Side-chain swaps in a nanobody modelled against a peptidase M15A protein

The target was a peptidase M15A C-terminal domain-containing protein from a marine sediment metagenome.

Target sequence, possibly a single domain: MSTKESINDFQISRNFNLREFISPDNDEVKIDYRLVVICERLRRELDTPIIVTSGYRTKAHNKRVGGSKNSYHIEGLAADMIAKGVSLRKLFIKATKIKGVGGLGWYQDSHIHIDLRKNRVYWIKLKNEPIKYFEHFVGAISYYSAKTIAKIIL

Starting nanobody sequence: QVQLVESGGGSVQAGGSLRLSCAASGVTLSNYIMGWFRQAPGKQREFVAAIMKSGGSTYYADSVKGRFTITRDNAKNTMYLQMDSLKPEDTAVYYCNAASSLRDRNAPSYWGQGTQVTVSS

Predicted complex (target, then binder):
Amino acid sequence: MSTKESINDFQISRNFNLREFISPDNDEVKIDYRLVVICERLRRELDTPIIVTSGYRTKAHNKRVGGSKNSYHIEGLAADMIAKGVSLRKLFIKATKIKGVGGLGWYQDSHIHIDLRKNRVYWIKLKNEPIKYFEHFVGAISYYSAKTIAKIIL
Amino acid sequence: QVQLVESGGGSVQAGGSLRLSCAASGVTLSNYIMGWFRQAPGKQREFVAAIMKSGGSTYYADSVKGRFTITRDNAKNTMYLQMDSLKPEDTAVYYCNAASSLRDRNAPSYWGQGTQVTVSS
């Protein structure tokens, strides 16, 4: 028997299958191996599954979801993720400590975005607020805390 | 009936090159996501490289990136793996795989019987 039928299994690392990074509009994928390494490190250090909620995006899909024209997702250089049973705050903080992460975005109650741009930049997207950008981690965390703690007090 | 036949394996000294072929029949390869996997004695099968249905997008395992190149020739219904700068740790049986979908976890895929690559010091 020269050819064997089996179940699809494109496991590209210990914990990640290639399908986890596809664009949802087709079976196309483009992914830089450094993102997979980062995902594996996050999984190991947080001791929990990392769920990629958006990886590669076709240009059509990126436009449909309101992504920027020059989104790093289109180049396979970005991933949006959550960590099972771990807060977005803890995931965001852990990701800031990883060499090679450039863009680092925290979308309130949704996900963390990472990408491989050369210079580190942070942003916070709160519900019903415009995105706010920061050059430094402390600025981003302080902004998030001030906006969310102020709501509770007032 | 889908048939995948690997060829081009053999023995080579470290630093050498080989080109593997995966010829398909009963299927049009441009409709499939194609991949190369390898298994060394006593080890689990590991991913080597993949090429998407459109033929433009590729992905490589860290251990082979920069040394191996996956390509597809739709006119010949054949996928290739060019292996340069071979190392003894590349010694394995190499398998080609064709998958009809990445999205569907239960989509069938097809495996060739494998071709032996041996790299000696």
């Amino acid at each position: 028997m020269s050819t064997k039928e089996s179940i699809n299994d494109f496991q590209i690392s210990r914990n990640f299958n290639l399908r986890e990074f596809i664009s949802p509009d087709n079976d196309e994928v483009k992914i830089d191996y450094r993102l997979v390494v980062i995902c594996e490190r996050l999984r190991r250090e947080l001791d929990t599954p990392i769920i990629v909620t958006s990886g590669y995006r076709t240009k059509a899909h990126n436009k449909r979801v309101g992504g920027s024209k020059n989104s790093y997702h289109i180049e396979g250089l970005a991933a949006d993720m959550i960590a099972k049973g771990v807060s977005l705050r803890k995931l965001f903080i852990k990701a800031t400590k990883i060499k090679g992460v450039g863009g680092l975005g925290w979308y309130q109650d949704s996900h963390i975005h990472i990408d491989l741009r050369k210079n580190r930049v942070y942003w916070i997207k709160l519900k019903n607020e415009p995105i706010k950008y920061f050059e430094h981690f402390v600025g981003a965390i302080s902004y998030y805390s001030a906006k969310t703690i102020a709501k509770i007090i007032l | 009936q889908v048939q995948l036949v690997e060829s081009g394996g053999g023995s080579v000294q470290a630093g050498g090159s080989l080109r593997l072929s995966c010829a398909a029949s009963g299927v049009t390869l441009s409709n499939y996501i194609m991949g190369w996997f390898r298994q060394a004695p006593g080890k689990q099968r590991e991913f080597v490289a993949a090429i998407m249905k459109s033929g433009g997008s590729t992905y490589y395992a860290d251990s082979v990136k920069g040394r191996f190149t996956i390509t597809r020739d739709n006119a010949k219904n054949t996928m290739y793996l060019q292996m340069d700068s071979l190392k003894p740790e590349d010694t394995a049986v190499y398998y080609c795989n064709a998958a009809s979908s990445l999205r569907d976890r239960n989509a069938p895929s097809y495996w060739g019987q494998g071709t032996q690559v041996t790299v000696s010091s």

All structures were predicted, and every binding outcome was computed from them rather than measured.

The first variant carried G35M in the binder's CDR1, where glycine had only grazed target F10. The calculation strongly disfavored it. No reliable pose emerged, possibly because there was no room for a long side chain beside F10.

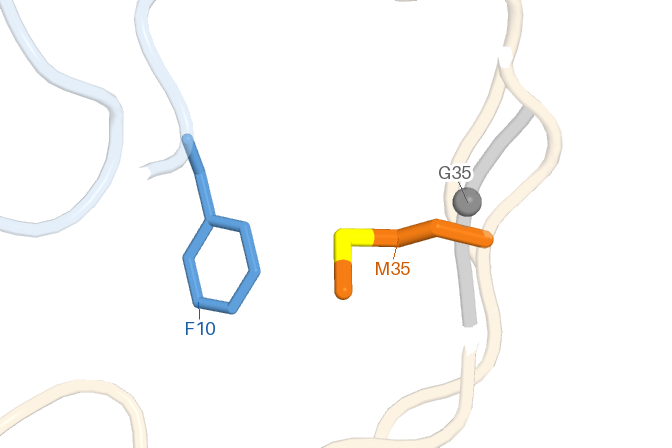
G35M beside target F10, with the old residue in gray, the new one in orange and target residues in blue. Each close-up shows one of several predicted models, with close polar atoms joined by dashes; a bond that most other predictions lack is treated as absent in the text.

P108H replaced a CDR3 proline that rested against target E5. The modelled interaction was essentially unchanged, and the starting design remained the current lead. Histidine also lay against E5, apparently an equivalent contact, and binder L102 gained a backbone hydrogen bond to target N8.

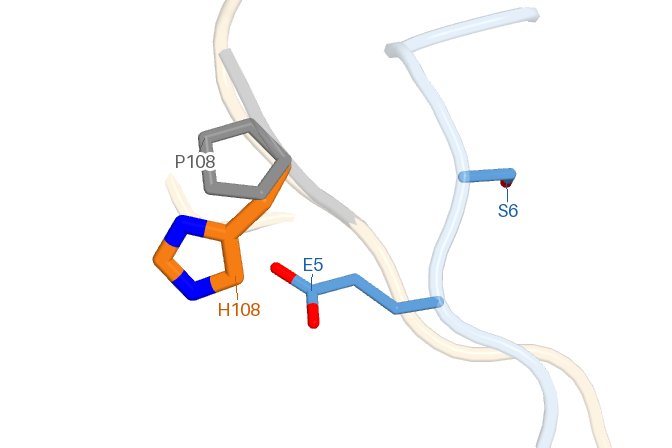
P108H with target E5 and S6.

S57F in CDR2 was paired with S101G in CDR3. S57 had skimmed target E28 and V29, while S101 hydrogen-bonded to target D27 and, through its backbone, N8. The pair was computed to be neutral and was not kept. F57 packed against target K30, and G101 retained only the backbone bond. Binder K53 traded its salt bridge with D27 for contacts with E28, so gains and losses may have cancelled.

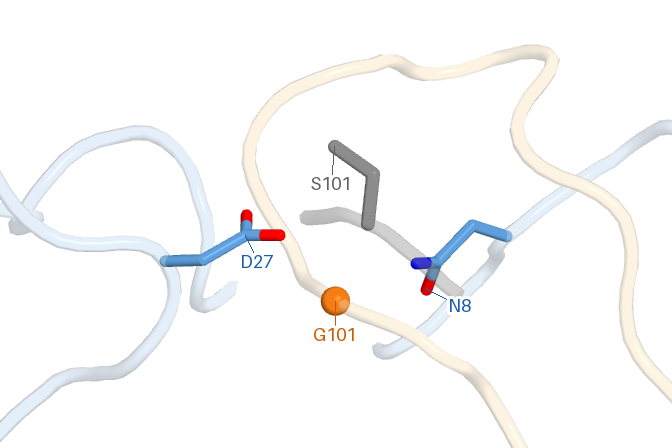
S101G with target N8 and D27.

Two CDR2 swaps, A50I and M52F, replaced an alanine touching target F10 and a methionine touching target E28 and V29. Together they were predicted to weaken binding. F52 met target L18 and V29, but I50 no longer packed against F10, and binder Y59 lost its contact with L18. The bulkier pair may have crowded this hydrophobic patch.

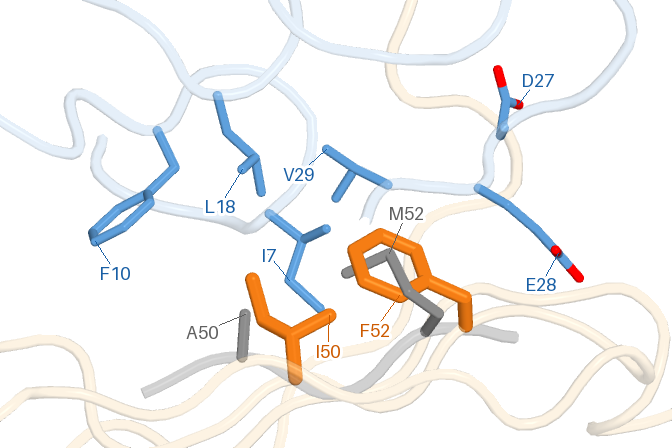
A50I and M52F near target F10, L18, E28 and V29.

K53R in CDR2 and S101T in CDR3 altered two partners of target D27, which had supplied a salt bridge and a hydrogen bond, respectively. The calculation showed no clear preference, and neither swap was retained. Both interactions persisted, consistent with the conserved charge and hydroxyl, although binder Y59 rearranged its contacts.

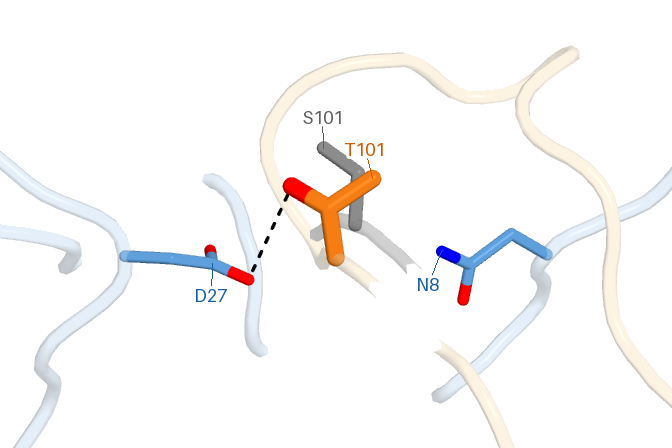
S101T with target N8 and D27.

R103P removed a CDR3 arginine that lay against target I22 and N26, hydrogen-bonded to the backbone of target P24 and N26, and bonded to target D27 through its own backbone. The modelled interaction became far weaker. The binder could not be placed with confidence, plausibly because proline lacks both arginine's reach and a backbone NH.

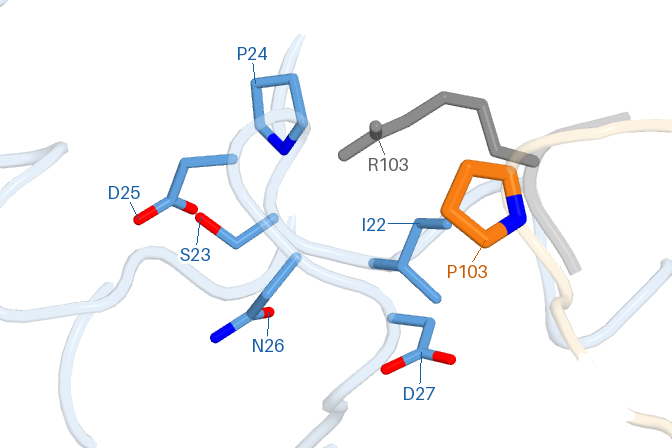
R103P beside the target loop from I22 to D27.

The next variant combined I33A in CDR1 with Y59G in CDR2. Binder I33 had contacted target F10, and Y59 had covered target I12, L18, I31 and Y33. This variant was favored by the calculation and became the current lead. Both new residues made only marginal contact, but binder F47 gained packing against target Y33, binder K65 a salt bridge with target D32, and binder L102 a backbone bond to target N8. Removing bulk may have let the surfaces settle together, though neither swap was tested alone.

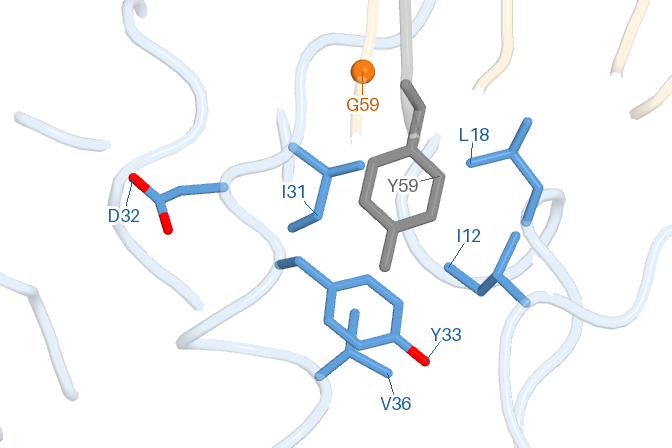
Y59G with target I12, L18, I31, D32 and Y33.

P108F and S109A changed neighboring CDR3 residues. The proline had touched target E5, while the serine paired backbones with target S6 and hydrogen-bonded to target D9. The combination was computed to be highly unfavorable. With no dependable pose, the cause was uncertain, but the lost hydroxyl or the bulky ring could have disturbed the backbone pairing.

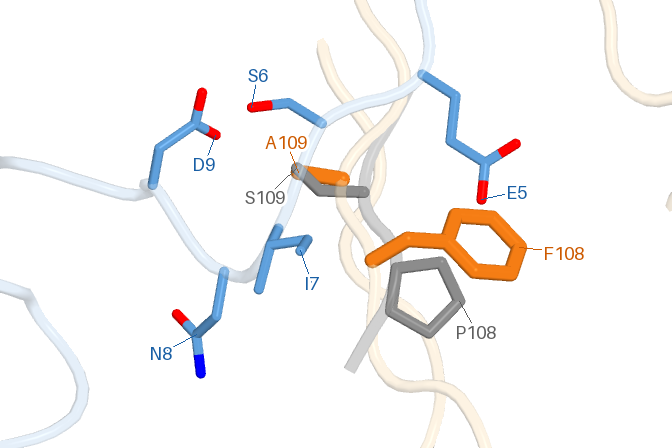
P108F and S109A overlaid on the current lead's pose, beside target E5 to D9.

S101G was then combined with S109T, changing the CDR3 serines bonded to target N8 and to target S6 and D9, respectively. Predicted binding weakened sharply. No trustworthy complex was obtained. Because S101G had been tolerated in another background, the branched threonine was the likelier cause.

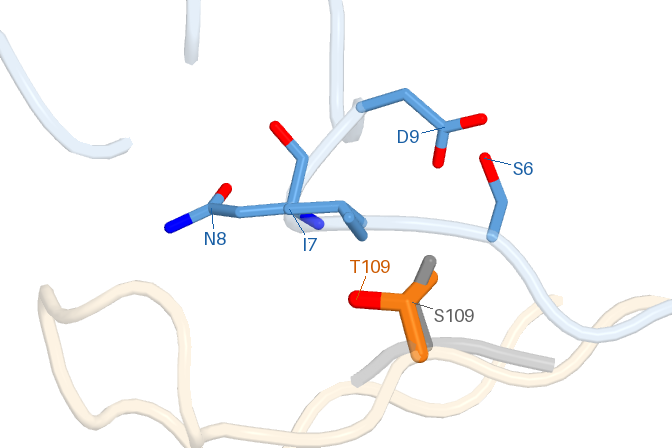
S109T overlaid on the current lead's pose, beside target S6 to D9.

Y110T replaced the CDR3 tyrosine lying against target T3 and E5. It was heavily disfavored by the calculation. Threonine made no stable contact, the pose shifted, binder L4 lost its bond to T3, and binder F47 and A50 came away from target F10. The aromatic ring probably helped hold the whole binder in position.

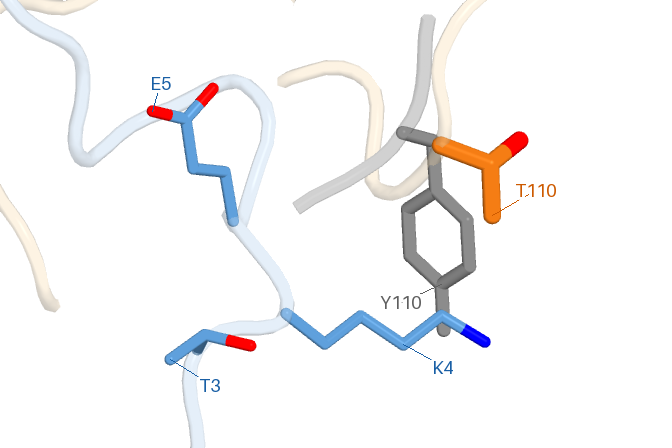
Y110T with target T3, K4 and E5.

In CDR1, A33Y enlarged an alanine that only brushed target F10. The modelled interaction got weaker. The tyrosine packed against target D27 and hydrogen-bonded to its backbone, but binder K53 lost its salt bridge to that residue. The new contacts apparently did not repay that loss.

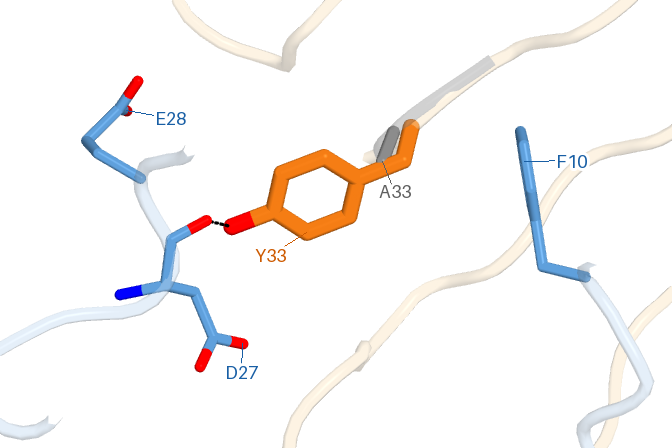
A33Y with target F10, D27 and E28.

S57Y in CDR2 accompanied L102E in CDR3. S57 had lightly touched target E28, V29 and K30, whereas L102 nestled against target F10, L18 and I22 and made backbone bonds to target N8 and D27. The pair was predicted to weaken binding greatly. No convincing pose was found. Since an aromatic residue had been tolerated at position 57, placing a charge in the hydrophobic patch was the more plausible cause.

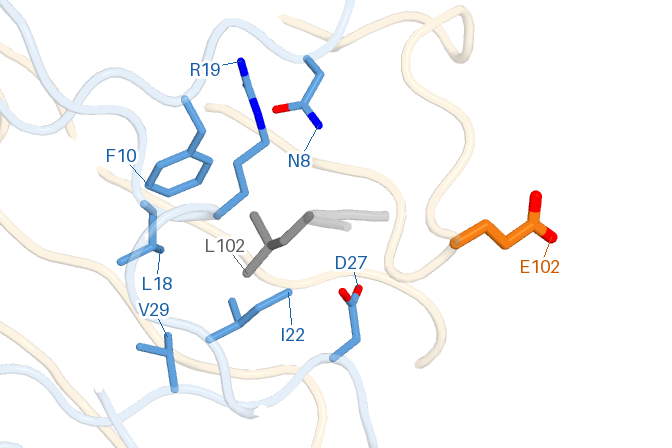
L102E overlaid on the current lead's pose, near target N8, F10, L18, I22 and D27.

S57A in CDR2 and A99V in CDR3 changed two residues in marginal contact, the first with target E28 to K30 and the second with target F10. The variant was computed to be favorable and became the current lead. V99 packed against target N8 and F10, A57 stayed peripheral, and binder P108 eased away from target E5. Valine may have filled a gap, although its contribution was not isolated.

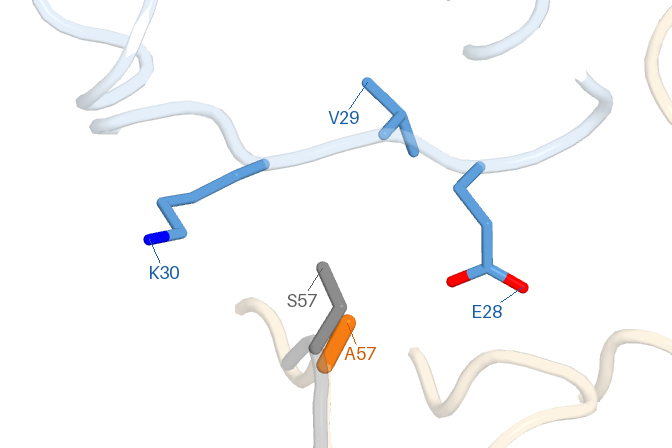
S57A with target E28, V29 and K30.

R105P replaced a CDR3 arginine that lay against target R19, bringing two positive charges together. The modelled interaction grew stronger, and the swap joined the current lead. Proline kept the R19 contact, while binder R103 gained a salt bridge with target D27 and lost contacts with target I22 and S23. Relief of charge repulsion was a likely reason, perhaps aided by a stiffer loop.

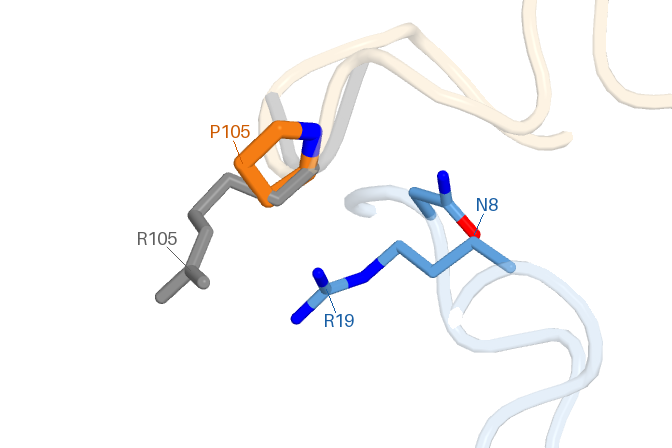
R105P with target N8 and R19.

D104Y changed a CDR3 aspartate whose backbone hydrogen-bonded to target N8. The calculation disfavored it by a wide margin. No reliable pose remained. A backbone contact alone did not explain this, though the aspartate may have supported the loop's shape.

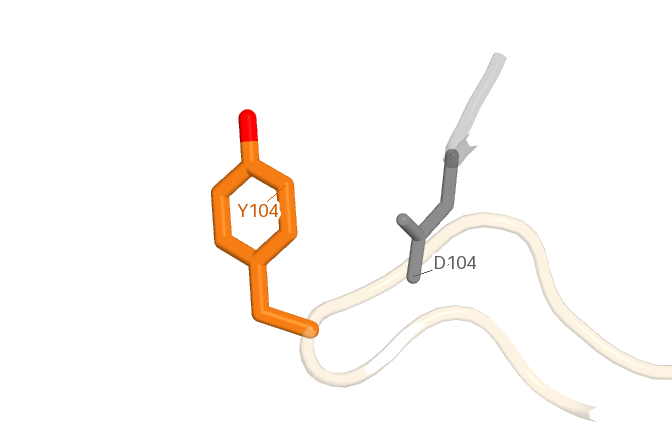
D104Y overlaid on the current lead's pose, with no target residue near enough to draw.

P108L replaced the CDR3 proline that now only skirted target E5 and S6. Predicted binding stayed about the same, and the swap was dropped. Leucine made only glancing contact with target E5, S6 and I7, suggesting little to gain there.

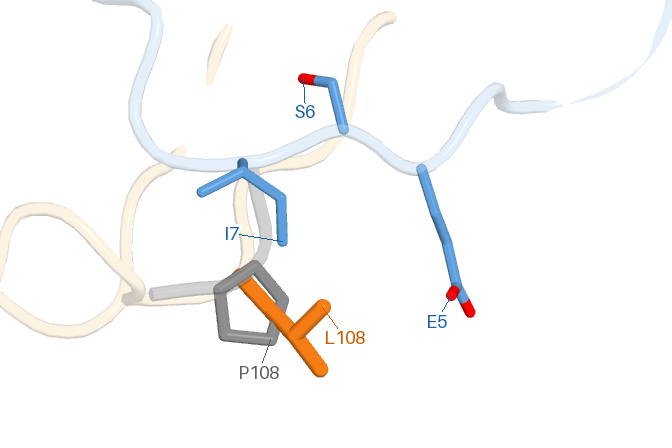
P108L with target E5, S6 and I7.

The best design carried I33A, S57A, Y59G, A99V and R105P. It was strongly favored over the start by the calculation, and its interface was confidently predicted.

Final sequence: QVQLVESGGGSVQAGGSLRLSCAASGVTLSNYAMGWFRQAPGKQREFVAAIMKSGGATGYADSVKGRFTITRDNAKNTMYLQMDSLKPEDTAVYYCNAVSSLRDPNAPSYWGQGTQVTVSS

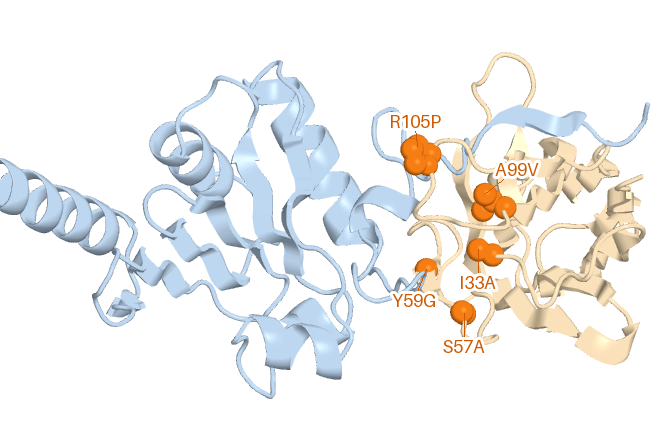
The final complex, with the target in pale blue, the binder in pale orange and side chains that differ from the start as orange spheres.

Overall, the predictions favored hydrophobic cover for target F10 from binder F37, F47, A50, V99 and L102, with the leucine also reaching target L18 and I22. They favored backbone pairing of binder A107, S109 and W111 with target N8, S6 and K4, supported by serine at 109 and an aromatic ring at 110. In the preferred design, positive side chains at binder 53 and 103 met target D27, another at 65 met target D32, and an uncharged residue at 105 faced target R19. Small residues suited binder positions 33 and 59. The calculations argued against added bulk at binder 35 or at 50 and 52 together, against proline at 103 or tyrosine at 33 or 104, and probably against a negative charge at 102.